A binder at this site has to solve a mixed chemical problem. The target, 3-hydroxybutyryl-CoA dehydratase from Bacillales, presents hydrophobic side chains that favor burial right beside charged groups and backbone atoms that need either water or a polar partner.

Target sequence: MSIIGVAEGKYFDDLQVGDEFGSSVTLTETHLVLGSALLGDFNPVHVNETFVQNGPFQKRIFPGPFTLGVMASSLGNFFAGTAVANTNISGKFLKPVFAGDTVTTRWTIEALTYKEKLKAGFVELVGRCVNQHGNELVESTAVVLVNSKPN

The starting design is a helical minibinder of 75 residues: SERVDEYFRLLMRDPRYRRNLYQALQQYDRERLERYASDAREFYERARRAPNAPPGLLDFLLFFMDMVRSILSQR

Predicted complex (target, then binder):
Amino acid sequence: MSIIGVAEGKYFDDLQVGDEFGSSVTLTETHLVLGSALLGDFNPVHVNETFVQNGPFQKRIFPGPFTLGVMASSLGNFFAGTAVANTNISGKFLKPVFAGDTVTTRWTIEALTYKEKLKAGFVELVGRCVNQHGNELVESTAVVLVNSKPN
Amino acid sequence: SERVDEYFRLLMRDPRYRRNLYQALQQYDRERLERYASDAREFYERARRAPNAPPGLLDFLLFFMDMVRSILSQR
């Protein structure tokens, strides 16, 4: 978890199609154990070292939703205080994530649609998460409703 | 918030959740358990200094550390 503080987020008016942002974090065994516990996901592939020895990776793997949550944290920080809602998020989980991996998220703004009644706009994003070796771990899409600047 | 606090409260009181977490932690050696508890303590200290840290999250971190400590004391 890389939340250190809250900076003023970007307003809808600050955005352009093609803008990129993201974050990077090194995931530890503690993230895996505590993260699985927070999710209530005790599948032995995540928490049981003996079980995984007979599996395809011989290591515990992070729950897919945990990794998606790590990606989403960069959305929350980028739009801190300016997002109304994250209205959609999706993940295609391509490769396992292990403790010790440094995962890097990059979001790209694909579309901006202003809604006059809401004084806010929909921001459509595509995201990618790669590890320290350049392997793609997750492909993602997201939609965030973001306030325009007050007068 | 009340919803986040209620979520953690329900988890910590659920005997099935407690058993599953205990069994997961029971498999780890002393060095790992001590590291997990130490890292959880660091998270707790940082979170409790935040002005709006959810009390349920703080309670959950303490609960996690207490379970690790209980396992270690029995070995």

On the target, Val33, Leu34, Ala37 and Leu38 form a hydrophobic helical face, with Phe42 and Val47 nearby and Glu29, Glu49 and Arg60 supplying charge. Every effect on binding, like every structure described here, comes from a computer model's assessment of the interface, not from measurement. All swaps are in the binder, and each variant is built on and compared with the incumbent, the best design so far.

## Positions 35 and 36

What do Arg35Glu and Tyr36Lys do together in helix 3?

Prediction: Binding is much weaker, and the starting design remains the incumbent. Tyr36 hydrogen-bonds to target Glu29 and packs against it, Thr30 and Val33, while Arg35 only grazes target Thr30. The variant cannot be placed reliably. Removing the ring and adding an acid near Glu29 are both plausible causes.

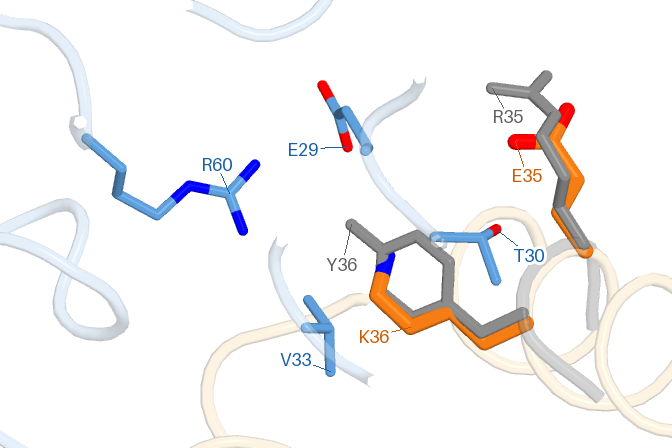
Tyr36Lys and Arg35Glu overlaid on the earlier pose near target Glu29, Thr30, Val33 and Arg60, with old side chains gray, new ones orange and target residues blue. Dashes in these pictures mark polar contacts in a single prediction; the text follows the consensus of the predictions, so the two can differ.

## Position 32

How does Arg32Lys, an exchange of positive side chains in helix 3, affect the complex?

Prediction: Affinity is higher, and this variant becomes the incumbent. Both residues form salt bridges with target Glu29 and Glu49 while lying near the like charge of target Arg60, so the contacts do not explain the gain. Lysine's smaller charged tip may simply fit this crowded spot better.

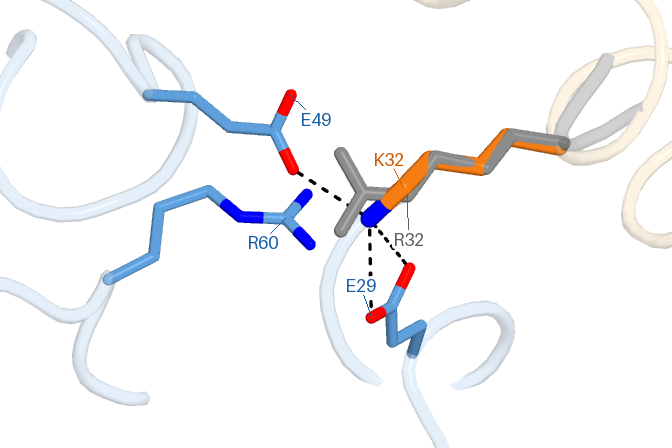
Arg32Lys with target Glu29, Glu49 and Arg60.

## Position 10

What happens when Leu10Asn makes a spot on helix 1 polar?

Prediction: Binding is about the same, so the swap is dropped. Neither side chain keeps a steady contact with the target, which probably explains why such different chemistry matters so little.

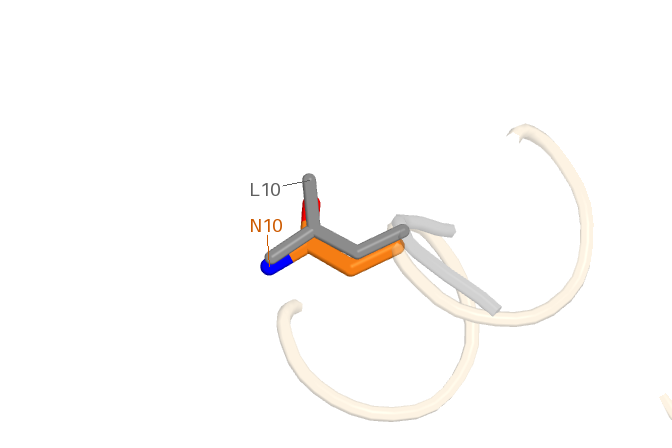
Leu10Asn, with no target residue close enough to draw.

## Positions 11 and 64

How does the design respond to Leu11Phe in helix 1 with Phe64Lys in helix 4?

Prediction: The pair strongly destabilizes the complex and is discarded. Leu11 only brushes target Ala37 and Leu38, whereas Phe64 rests on target Val33 and Leu34. The variant has no dependable binding pose. A charge on that hydrophobic face is the likelier problem, though the extra bulk at 11 could contribute.

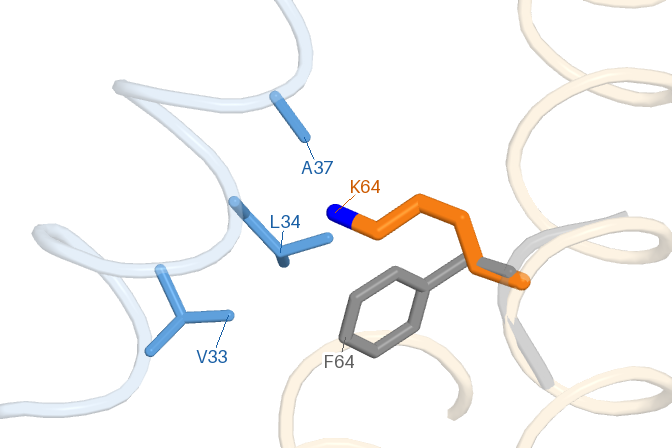
Phe64Lys overlaid on the earlier pose, with target Val33, Leu34 and Ala37.

## Positions 17 and 27

What follows from Tyr17Asn and Gln27His, both in helix 2?

Prediction: There is a large loss, and neither swap is kept. Tyr17 hydrogen-bonds to the backbone of target Ala37 and covers target Gly40 and Phe42; asparagine scarcely reaches Phe42. Gln27 hydrogen-bonds to the backbone at target Val47 and Glu49; histidine bonds to target Asn48 instead, keeping the packing there. Binder Tyr28 and Tyr36 gain contacts with target Arg60, but these apparently cannot replace the lost backbone bonds and ring.

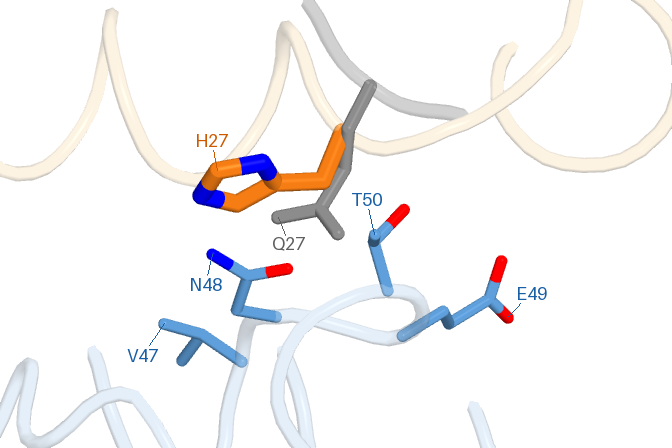
Gln27His with target Val47, Asn48, Glu49 and Thr50.

## Position 71

What is the effect of Ile71Val in helix 4?

Prediction: Affinity is essentially unchanged, and the incumbent stands. The swap trims one carbon from a side chain that has no lasting contact with the target before or after.

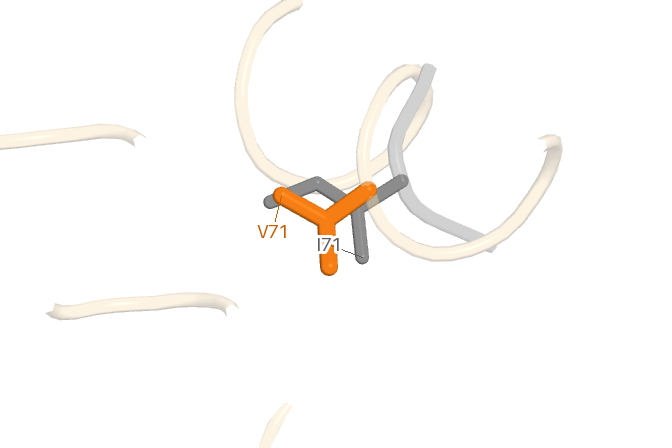
Ile71Val, with no target residue within drawing range.

## Positions 13 and 40

How do Arg13Gly in helix 1 and Ala40Thr in helix 3 fare as a pair?

Prediction: Binding is stronger, and both swaps join Lys32 in the new incumbent. Position 13 has no steady target contact as either residue. Binder Ala40 hardly meets target Leu34, but the larger threonine packs against it. Binder Phe60 now also reaches target Leu34, and Phe64 reaches target Ala37. Tighter hydrophobic packing is a reasonable explanation, although neither swap is tested alone.

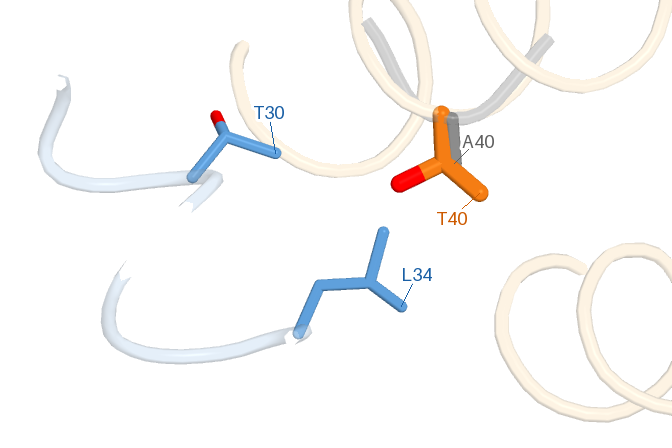
Ala40Thr with target Thr30 and Leu34.

## Position 36

What does Tyr36Phe, which removes a single hydroxyl in helix 3, do to binding?

Prediction: The loss is large, so tyrosine stays. Phenylalanine still packs on target Glu29, Thr30 and Val33 but cannot hydrogen-bond to Glu29. Binder Tyr28 changes partners too: it gains packing on target Arg60 while giving up packing on target Val33 and Glu49 and its bond to the target's Val47 backbone. The hydroxyl seems to help organize this whole polar region.

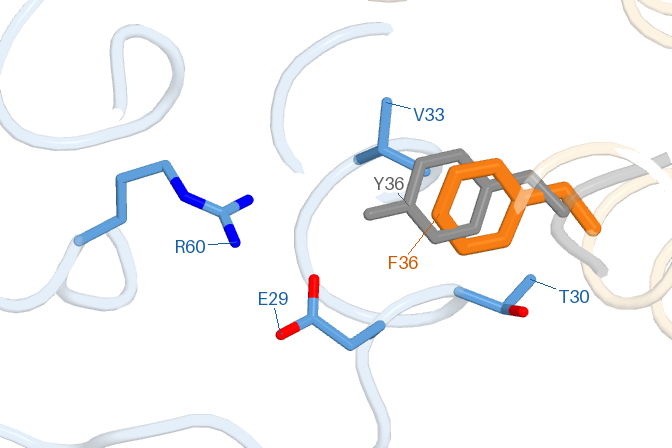
Tyr36Phe with target Glu29, Thr30, Val33 and Arg60.

## Position 64

What comes of Phe64Leu, one hydrophobic residue for another in helix 4?

Prediction: Affinity is far lower, and the incumbent keeps Phe64. Its ring spans target Val33, Leu34 and Ala37; with leucine, the model settles on no convincing arrangement. Hydrophobicity alone appears insufficient, probably because a smaller, branched side chain cannot cover what the flat ring does.

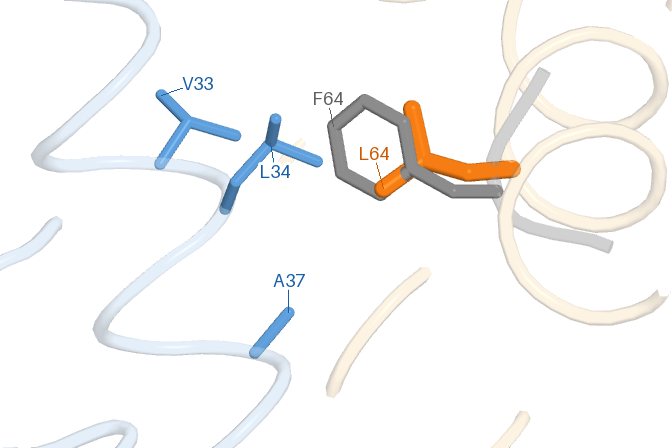
Phe64Leu with target Val33, Leu34 and Ala37.

## Positions 36 and 65

How does Tyr36Phe behave alongside Met65Ile in helix 4?

Prediction: Binding is much weaker, and the pair is set aside. Position 65 holds no steady target contact either way, while Phe36 again packs without bonding to target Glu29. Binder Tyr28 shifts its packing from target Glu49 to Arg60, Lys32 shifts its packing from target Glu49 to Glu29, and Phe64 loses target Ala37. Tyr36Phe alone suffices for a predicted loss this large.

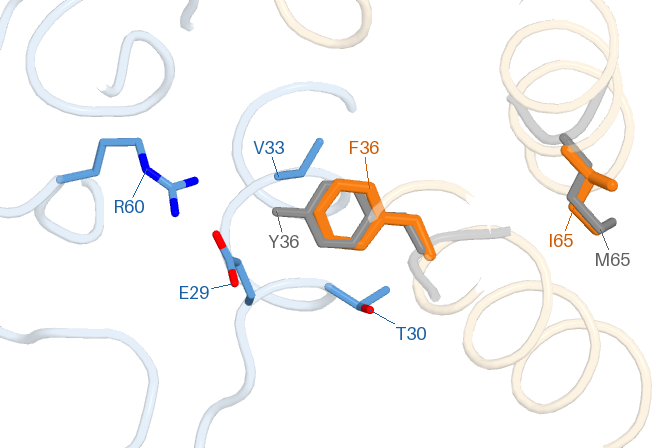
Tyr36Phe and Met65Ile, with target Glu29, Thr30, Val33 and Arg60.

## Positions 14 and 36

What results from combining Tyr36Phe with the loop swap Asp14Ser?

Prediction: This variant greatly destabilizes the complex and is not kept. Neither residue at 14 engages the target steadily. The hydrogen bond from position 36 to target Glu29 disappears, binder Tyr28 and Lys32 shift their packing as in the previous variant, and Tyr28 loses its bond to the target's Val47 backbone. The recurring pattern points to the missing hydroxyl.

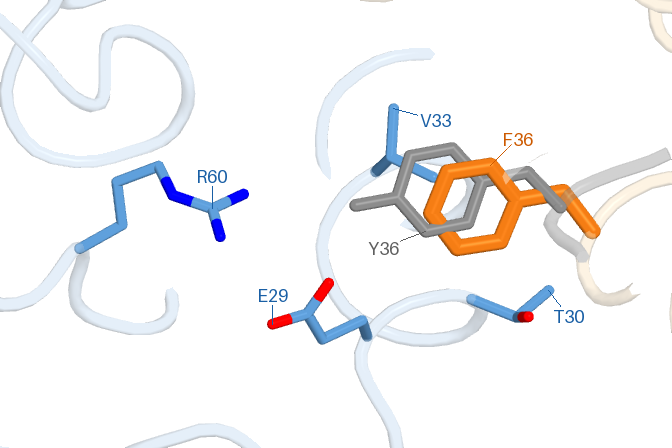
Tyr36Phe with target Glu29, Thr30, Val33 and Arg60.

## Position 26

What does a negative charge from Gln26Glu do in helix 2?

Prediction: There is no real gain or loss, and Gln26 remains. Unlike the neighboring Gln27, neither residue here makes steady contact with the target, so the charge probably stays in water.

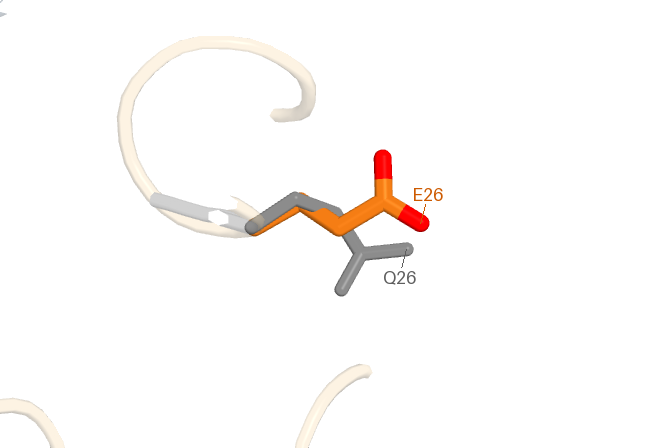
Gln26Glu, with no target residue near enough to show.

## Positions 24 and 73

How does the complex respond to Ala24Val in helix 2 with Ser73Ala in helix 4?

Prediction: Binding holds about level, leaving the incumbent in place. Ala24 sits against target Val47, and valine extends that packing to target Phe42. Position 73 stays clear of the interface. The added hydrophobic contact brings no evident benefit in this pair.

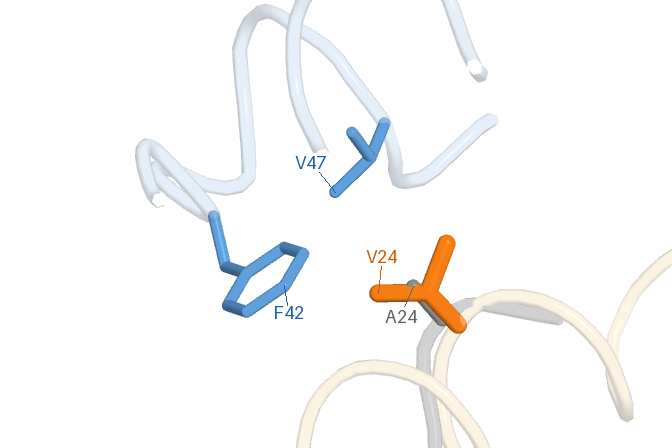
Ala24Val with target Phe42 and Val47.

## Positions 24 and 39

What happens with Ala24Lys in helix 2 and Asp39Ile in helix 3?

Prediction: Affinity falls sharply, and both swaps are discarded. Ala24 packs on target Val47, and binder Asp39 both packs against and hydrogen-bonds to target Thr30. The variant's placement is too uncertain to read contacts from. Lysine puts a long, charged chain at a hydrophobic spot and isoleucine cannot make the hydrogen bond, so either could be responsible.

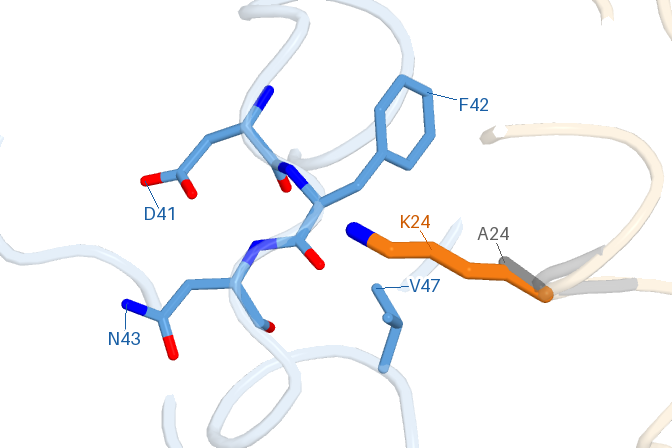
Ala24Lys overlaid on the earlier pose, with target Asp41, Phe42, Asn43 and Val47.

## Positions 27 and 64

What is the result of shortening side chains in helices 2 and 4 through Gln27Asn and Phe64Ser?

Prediction: A large loss follows, with no trustworthy pose, and the incumbent stays. Asparagine may be too short for Gln27's bonds to the backbone at target Val47 and Glu49. Serine offers little cover for target Val33, Leu34 and Ala37. Since even leucine at 64 brings a large predicted loss, serine could account for this by itself.

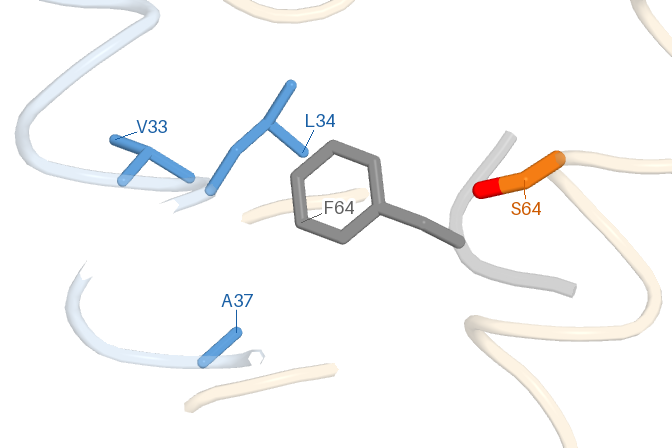
Phe64Ser with target Val33, Leu34 and Ala37.

## Position 24

What does Ala24Val do on its own?

Prediction: Affinity stays much as it is, and alanine is retained. Valine again touches target Phe42 as well as Val47, while binder Phe60 loses its packing on target Leu34. The position seems to have room for a slightly larger hydrophobic residue without rewarding it.

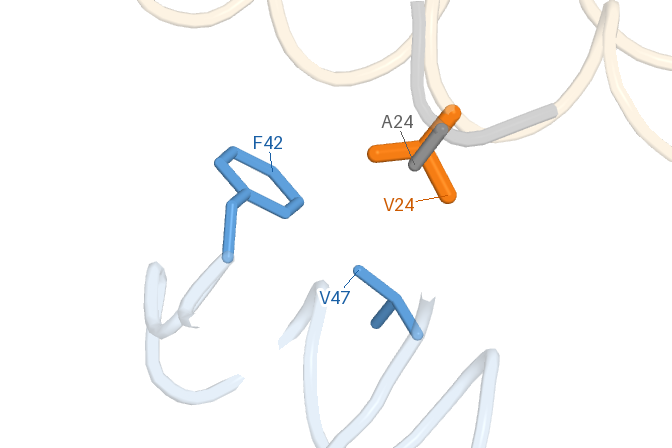
Ala24Val alone, with target Phe42 and Val47.

## Positions 17 and 20

How do Tyr17Asn and Asn20Asp act together in helix 2?

Prediction: Binding is far weaker, so neither is carried forward. Asn17 gives up tyrosine's hydrogen bond to the backbone of target Ala37 and its packing on target Ala37, Gly40 and Phe42, keeping only a glancing touch on the last. Asp20 packs on target Phe42 as asparagine does, now with a charge. Binder Leu11 gains packing on target Leu38, while Phe64 loses target Ala37. Both variants containing Asn17 fare poorly, which implicates the lost tyrosine without isolating it.

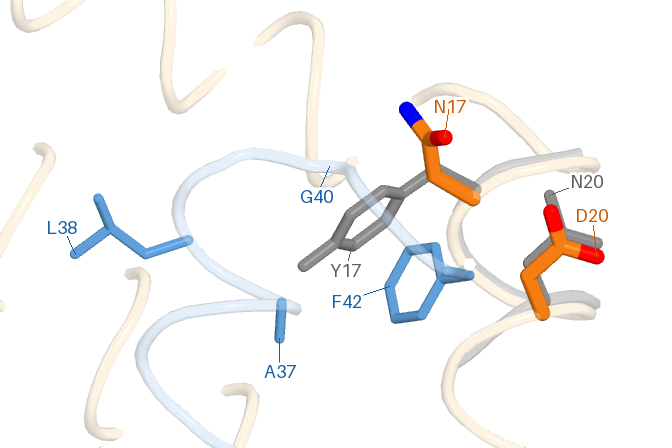
Tyr17Asn and Asn20Asp with target Ala37, Leu38, Gly40 and Phe42.

## Positions 21 and 61

What do Leu21Pro in helix 2 and Leu61Ile in helix 4 do to the interface?

Prediction: They markedly destabilize the complex and are dropped. Leu21 lies against target Phe42 and Leu61 against target Leu34, but the variant finds no well-defined position. Proline lacks the backbone NH that a helix relies on, making it the stronger suspect, though isoleucine's different branching may also disturb packing.

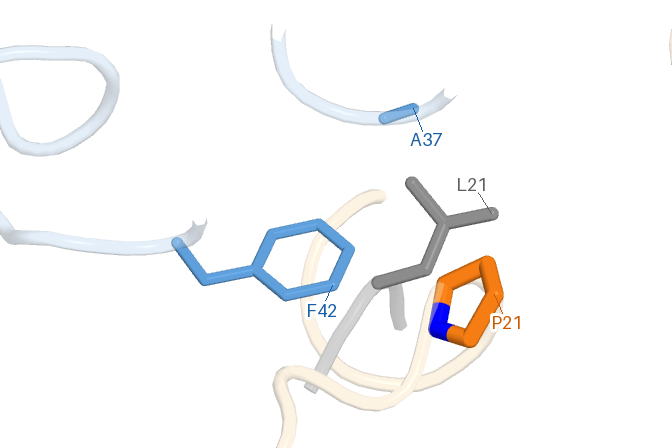
Leu21Pro overlaid on the earlier pose, with target Ala37 and Phe42.

## The resulting design

The best design overall carries Arg13Gly, Arg32Lys and Ala40Thr. Its predicted binding is much stronger than the starting design's, and its interface is modelled with confidence.

Final sequence: SERVDEYFRLLMGDPRYRRNLYQALQQYDREKLERYASDTREFYERARRAPNAPPGLLDFLLFFMDMVRSILSQR

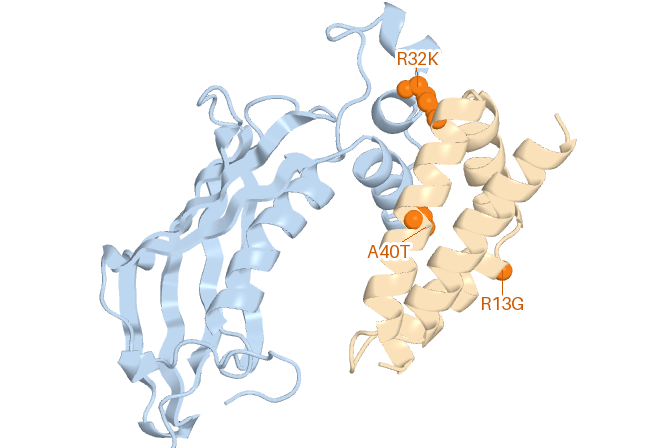
The final complex, with the target pale blue, the binder pale orange and side chains that differ from the start as orange spheres.

## What this target wants

The predictions favor broad hydrophobic cover on target Val33, Leu34, Ala37 and Leu38. The clearest need is the ring of binder Phe64, accompanied by binder Phe8, Phe43, Phe60 and Leu61. Threonine at binder position 40 adds packing here, though it shares its predicted gain with Gly13. Around target Phe42 and Val47, the favored binder has Tyr17, Leu21 and a small hydrophobic residue at 24, either alanine or valine.

At the polar edge, the predictions favor binder Tyr36, whose hydroxyl bonds to target Glu29, and lysine over arginine at 32, bridging target Glu29 and Glu49. In the final model, binder Arg35 also pairs with target Glu29, Asp39 bonds to target Thr30, and Tyr7, Tyr17, Gln27 and Tyr28 bond to the target's backbone, though none of these is tested singly.

The changes to avoid most clearly are losing the hydroxyl at 36 and the ring at 64. Paired swaps also counsel against charges on the hydrophobic patches, shorter side chains at 17 and 27, and proline within helix 2. The swaps tried at binder positions 10, 26, 71 and 73, away from the interface, leave predicted binding about where it is.